Minibinder design against YqeK

The target was bis(5'-nucleosyl)-tetraphosphatase (symmetrical) YqeK from Chloroflexota, possibly a single domain of it.

Target sequence: MILMFLDTFPAGFHMTFTQGRFSEGNARPISLQDGAESELRARLAEVCPPRLMAHMDRVVEVADELATRWGLDVALARYMAQAHDVVRHFSDAEWLERAAAYGIEAGEVERAAPVLLHGPVGAEELQRKFGVTDPRVLHAVWWHTPGHPEYSPEAWAMFIADKVEPKKAKRWKALKKVHRTALEVGLEAAALRYVELRMKEGLREGYLIQPEMLATRNALLTRIGQNPD

Starting binder: DDDDDDDLDDEEYPRAKREFIRLVRRIRRALRARANGNGRSGFDPQALGSLDNDSLRALLGSLIDFLSKDELEEFLYWYDMFYDDYFL

Predicted complex (target, then binder):
Amino acid sequence: MILMFLDTFPAGFHMTFTQGRFSEGNARPISLQDGAESELRARLAEVCPPRLMAHMDRVVEVADELATRWGLDVALARYMAQAHDVVRHFSDAEWLERAAAYGIEAGEVERAAPVLLHGPVGAEELQRKFGVTDPRVLHAVWWHTPGHPEYSPEAWAMFIADKVEPKKAKRWKALKKVHRTALEVGLEAAALRYVELRMKEGLREGYLIQPEMLATRNALLTRIGQNPD
Amino acid sequence: DDDDDDDLDDEEYPRAKREFIRLVRRIRRALRARANGNGRSGFDPQALGSLDNDSLRALLGSLIDFLSKDELEEFLYWYDMFYDDYFL
């Protein structure tokens, strides 16, 4: 399994992804329990500030729209979206401390921008403190900033929803186009558009780029090719 | 749904983001200086991303001298668009 994963990507990027603890490929399909999303939301509201809850609520609605558009597991996509930002309100010090306590190794990029740890730390928090055991959810949350080469369609729906929810896309033409692409062409086409948009910005503005985002971009490009129709 | 004439293009968006990031850095420096002068332990100016707009308005309005009321509201407007991304 890990060896097969490494065979599909450049060695440097494969090493980073092998540090992830949750594998979607090992999960058996299970249905979410009725009321699971509402129960999770109530638990999150006890610890997350109202602004963060509102963001997650908007992401849930867009994930629902995208999952519905493509005939996906809507309950799963909604649940991933509800869960994805559980520790987004942490400080830099809190992300670093919690990552260390959980055995999450921060790379050069994450040490320079600890906010990039909120996916991995969040997935561990969900499992350890919120009783979330579905590996599909934990994997989606862990990788939701850079994406993942083997994301399911529901994980892509959550990923895109997080990027194009109404407040984020309010005034940015490029994100509105990502949203339209997701509805009209496909989720992976939209994800590729978004990832390339952010990599171009990073190069233009001198931002560090997660190696995992490059691996995600290359996997999407290979599957879609330069022939996006 | 509809494209708005006020929407930012690929040149305008990076410019607005750069201006916002410069303002965030200036605010963080000012908060750090005031925390040292006030003896407030435990406050992390880099935790601004976890605050809602009412909390930010109160914090910045009380601690930051270089923002007018209009500039503070403009900051809060852009905050929703930019700060949840990984600003470096």

All structures and effects on binding here were computed predictions, not measurements.

Trial 1 was L8→R + P14→R + Y86→S. Binder L8 had made backbone hydrogen bonds with target R171 and K173, P14 had grazed R204 and E205, and Y86 had rested on L116. Honestly, the mutant looked like a large step backward in the prediction. No reliable pose emerged. Added positive charge near a basic patch and the lost aromatic ring were both plausible causes.

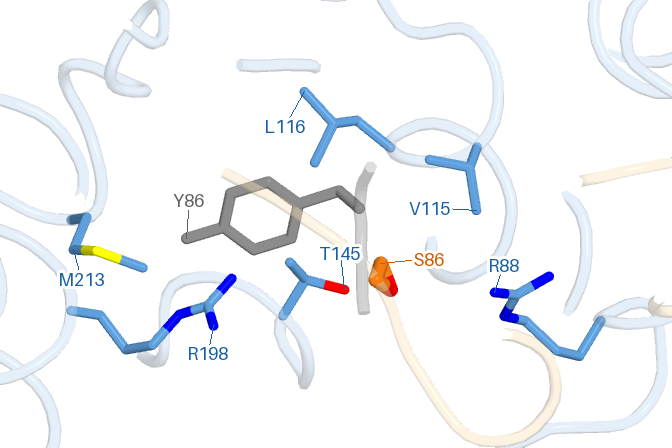
Binder Y86→S near target V115, L116 and R198, with the old side chain gray, the new one orange and target residues blue. Dashes in these pictures mark polar contacts in a single prediction; the discussion ignores those that don't recur across predictions.

Trial 2 was D52→W + Y77→Q + M81→Y. Binder D52 had brushed target P50 and R51, while Y77 and M81 lay against R171, Y77 also hydrogen bonding to it. Binding was evaluated, and the set was predicted to hurt it badly. The binder could not be placed with confidence, perhaps because the fit around R171 was disturbed.

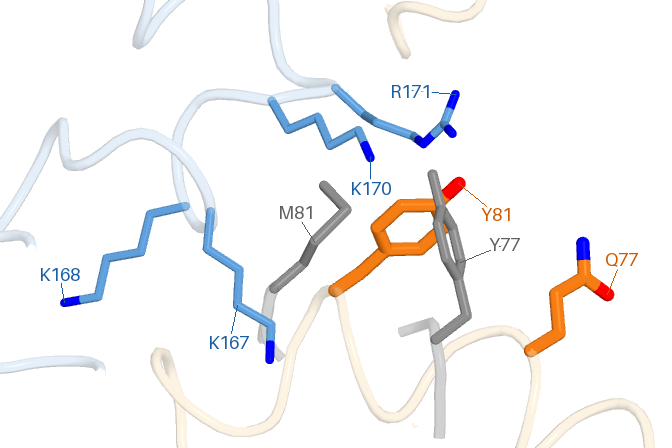
Binder M81→Y and Y77→Q near target K167, K168, K170 and R171.

Trial 3 was A47→N + G49→L + D84→F. Binder A47 and G49 had no lasting contacts; D84 had touched target K168 and hydrogen bonded to R88 through its backbone. Following these replacements, predicted binding was enhanced, and all three were carried forward. Binder L49 met target P49 and H89, and F84 met R51, L52 and H55, while N47 made no stable contact. The two hydrophobic side chains probably buried more surface, though neither was tested alone.

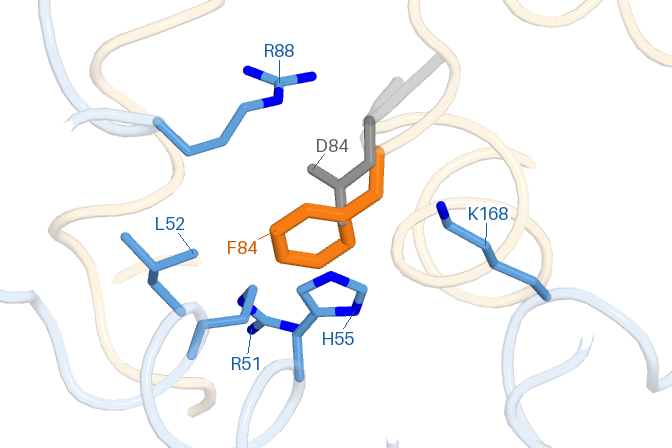
Binder D84→F among target R51, L52, H55, R88 and K168.

Trial 4 was D6→N + D10→G + Q46→E. Binder D6 had a backbone hydrogen bond to target R171, D10 had skimmed the area around W172, and Q46 had rested on W95. With these in place, modelled binding was weaker than for the best design so far. N6 and G10 lost touch with the target, and E46 sat near target D92, suggesting charge repulsion.

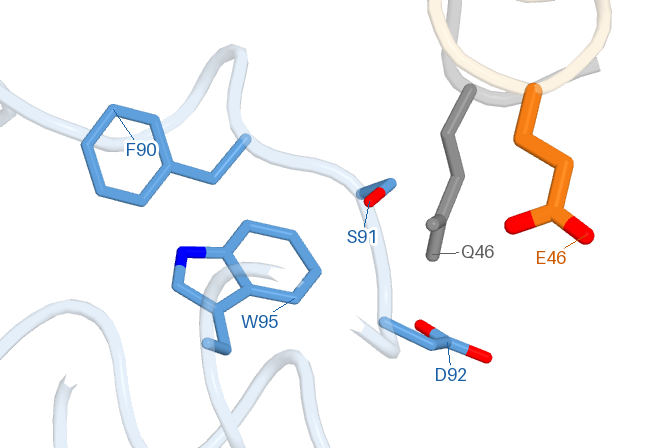
Binder Q46→E near target F90, S91, D92 and W95.

Trial 5 was L8→Y + K17→R + L49→Y. Binder L8 had held target R171 and K173, K17 had formed a salt bridge with E201, and L49 had touched P49 and H89. The mutant looked like a major setback in the prediction. R17 kept the bridge and Y49 lay on target L52 and H89, but Y8 lost the backbone bonds and binder D6 and D7 shed contacts. A loosened N-terminal loop may have been the cost.

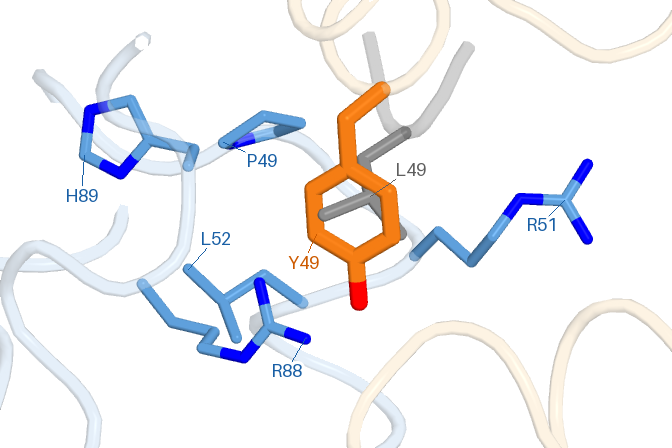
Binder L49→Y near target P49, L52 and H89.

Trial 6 was D4→Q + S50→A + F87→V. Binder D4 had grazed target K173 and K176, S50 had grazed P49, and F87 had leaned on Y207. The set neither helped nor hurt computed binding and was not kept. Q4 and A50 stayed peripheral and V87 lost its contact, suggesting that the ring was dispensable or that small gains elsewhere offset it.

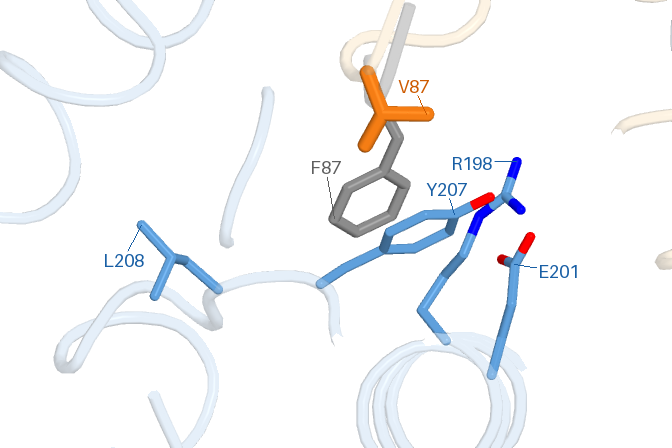
Binder F87→V near target E201, Y207 and L208.

Trial 7 was D6→G + D10→M + Y77→A. Binder D6 and Y77 had hydrogen bonded to target R171, Y77 also touching K170, while D10 made only glancing contact. Following the replacements, predicted binding was reduced. M10 reached target L197, K200, E201 and R204, but both hydrogen bonds to R171 disappeared, which probably outweighed that gain.

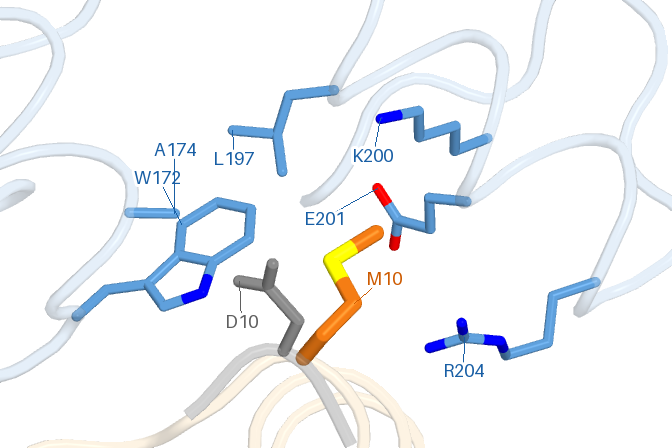
Binder D10→M near target L197, K200, E201 and R204.

Trial 8 was Y13→F + K17→E. Binder Y13 had lain on target W172, and K17 had paired with E201. With both in place, predicted binding was far weaker than for the best design so far. No dependable pose was found. Charge reversal opposite E201 was a likely problem, though the missing tyrosine hydroxyl could also have mattered.

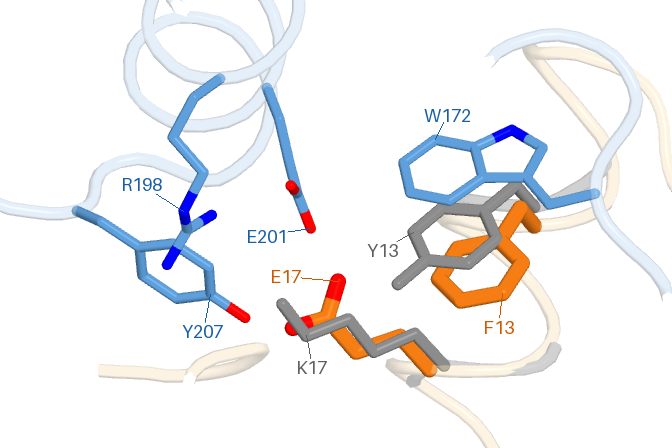
Binder K17→E and Y13→F near target W172, R198 and E201.

Trial 9 was L8→P + Y83→L + D85→N. Binder L8 had backbone bonds to target R171 and K173, Y83 had one to R88, and D85 had a salt bridge with R198. The modelled mutant looked like a big step backward. Its placement was uncertain. Proline has no backbone NH to donate and asparagine no charge, so either could have removed an anchor.

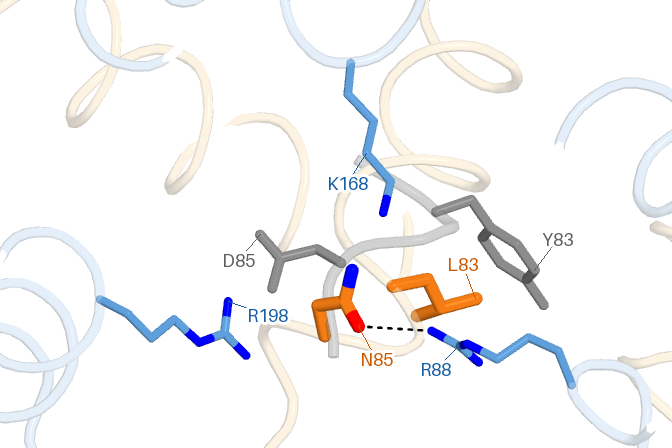
Binder D85→N and Y83→L near target R88, K168 and R198.

Trial 10 was D7→N + N53→Q. Binder D7 had touched target R171 and K173 and formed a salt bridge with K176; N53 had hydrogen bonded to R51. The pair hurt predicted binding. N7 retained only K173, and Q53 merely brushed R51. Charge at the first site and side-chain length at the second may both have mattered.

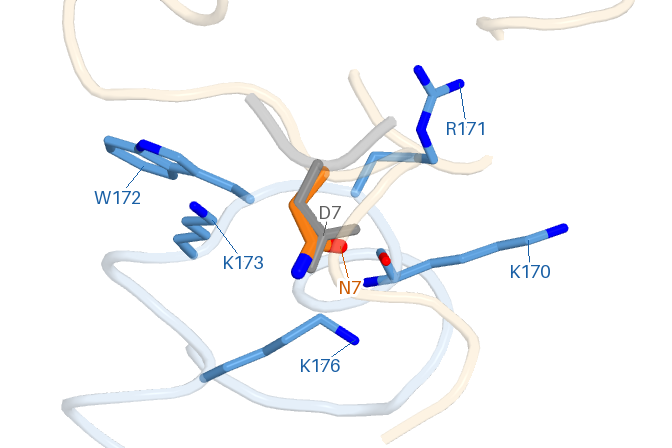
Binder D7→N near target R171, K173 and K176.

Trial 11 was D3→N + L49→P + L51→V. Binder D3 had no persistent contact, L49 had rested on target P49 and H89, and L51 had grazed R51. Afterward, computed binding was reduced. None of the new residues held a contact, and binder M81 left target K168. Losing the reach of L49 was the likeliest explanation.

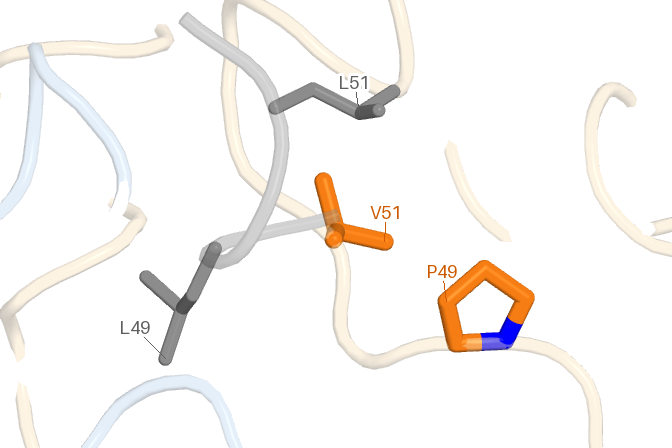
Binder L49→P and L51→V, with the old binder laid onto the new pose and no target residue close enough to draw.

Trial 12 was L49→H + W78→Q + Y79→D. Binder L49 had touched target P49 and H89, W78 had lain against R171, and Y79 against R51. With these in place, expected binding was much weaker than for the best design so far. No trustworthy pose resulted. Aromatic rings pack well against arginine, and the polar substitutes may have lacked that surface.

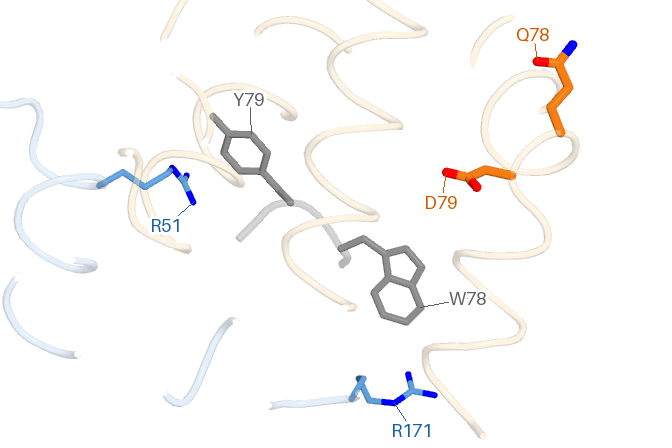
Binder Y79→D and W78→Q with target R51 and R171, the variant laid onto the earlier design's pose.

Trial 13 was D9→S + N53→D + F87→P. Binder D9 had skimmed target W172, N53 had hydrogen bonded to R51, and F87 had touched Y207. The mutant looked like an improvement in the prediction and became the best design so far. D53 formed a salt bridge with target R51, P87 settled on L116, and S9 stayed marginal. Adding charge without lengthening residue 53 plausibly helped, though its share was not isolated.

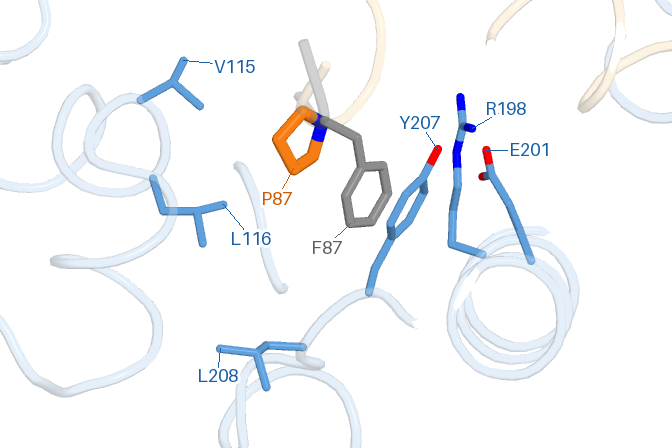
Binder F87→P near target V115, L116 and Y207.

Trial 14 was D7→E + L8→Q + Y13→H. Binder D7 had paired with target K176, L8 had gripped R171, and Y13 had covered W172. The set was predicted to hurt binding severely. The complex could not be modelled reliably. Disturbing these neighboring contacts together may have unseated the binder's N-terminal region.

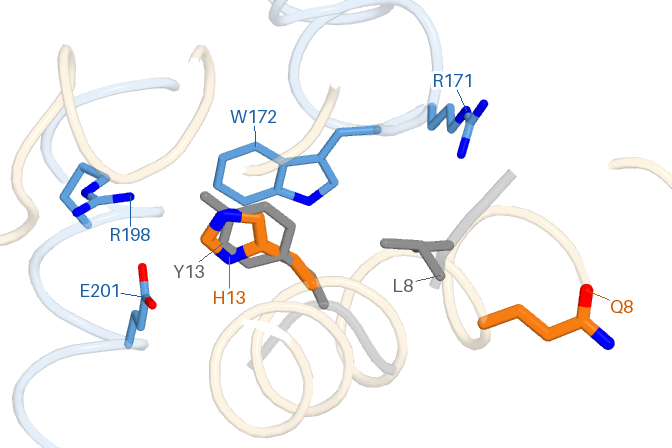
Binder Y13→H and L8→Q near target R171 and W172.

Trial 15 was D7→V + L8→W + D85→Q. Binder D7 and D85 had salt bridges with target K176 and R198, respectively, and L8 had held R171. Following the replacements, predicted binding was sharply reduced. W8 made backbone bonds with target R171 and K173 and touched W172, but the pose shifted and both bridges vanished. The lost acids seemed the likelier cause.

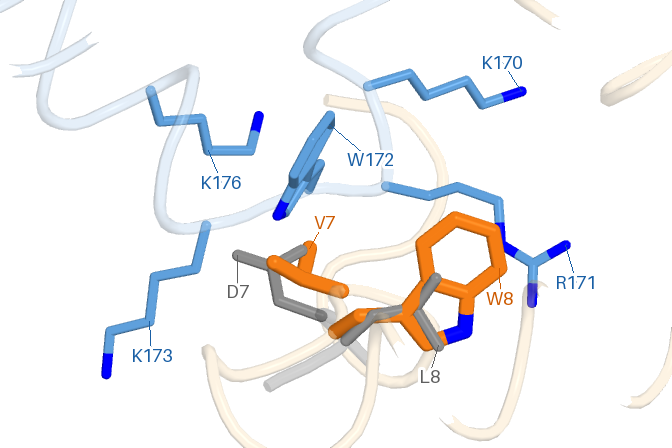
Binder D7→V and L8→W near target R171, W172, K173 and K176.

Trial 16 was Y13→V + I21→E. Binder Y13 had rested on target W172, and I21 had brushed Y207. With both in place, modelled binding was far weaker than for the best design so far. V13 still touched W172, E21 made no lasting contact, and binder L8 and M81 no longer lay against R171. The contacts did not fully explain so large a drop.

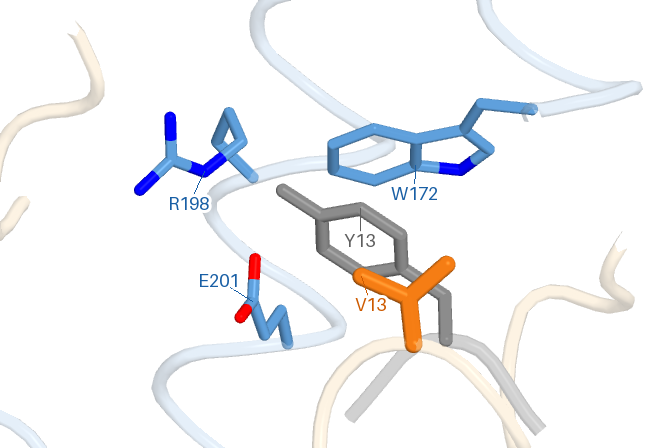
Binder Y13→V near target W172, R198 and E201.

Trial 17 was L8→W + L51→F. Binder L8 had lain against target R171 and shared a backbone hydrogen bond with it, while L51 had grazed R51. The mutant looked like a step forward in the prediction, and both replacements were kept. W8 preserved the R171 contacts and F51 had no stable partner. Binder D85 gained a salt bridge to target K168 and Y86 reached A113 and Y207, although D80 lost its bridge to K167. The gain may have been indirect, and it suggested that W8 alone had not caused the drop in trial 15.

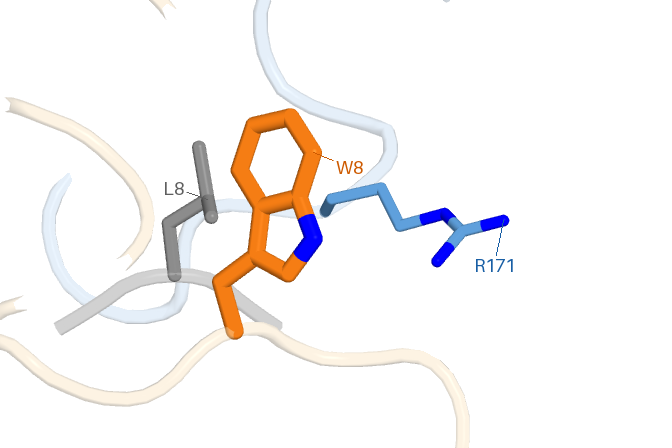
Binder L8→W beside target R171.

The best design overall came from trial 17 and carried L8→W + D9→S + A47→N + G49→L + L51→F + N53→D + D84→F + F87→P. It had a confidently modelled interface and was predicted to bind far better than the start.

Final binder: DDDDDDDWSDEEYPRAKREFIRLVRRIRRALRARANGNGRSGFDPQNLLSFDDDSLRALLGSLIDFLSKDELEEFLYWYDMFYFDYPL

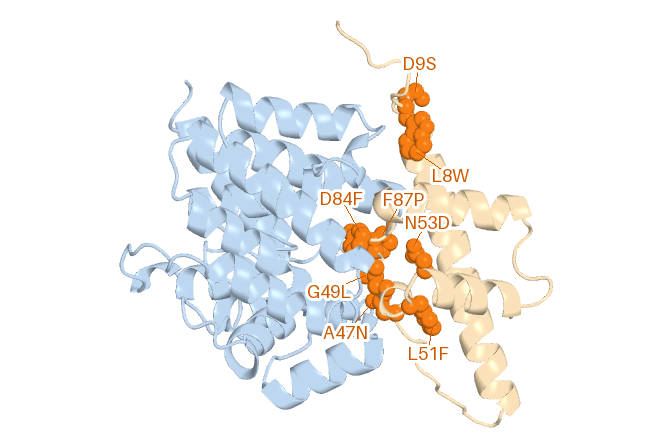
The whole final complex, with the target pale blue, the binder pale orange and side chains that differ from the start as orange spheres.

Overall, the predictions favored acids facing the target's basic residues, with large side chains packed alongside, though every trial combined replacements. Binder D7 paired with target K176, D53 and D80 with R51, and D85 with K168 and R198. Target R171 was a hub, held by the backbone at binder positions 6 and 8 and by the side chains of W8, Y77, W78 and M81. Target R51 and its surroundings suited binder L49, Y79 and F84, while Y86 covered the hydrophobic patch around target V115, L116 and Y207. Binder Y13 belonged on target W172, with basic K17 and R18 opposite E201 and E205.

The predictions went against sets that neutralized binder D7 or D85, replaced Y13, Y77 or L49, or put an acid at position 17 or 46, near target E201 or D92. At position 8 they favored leucine or tryptophan with the backbone bond to target R171 intact.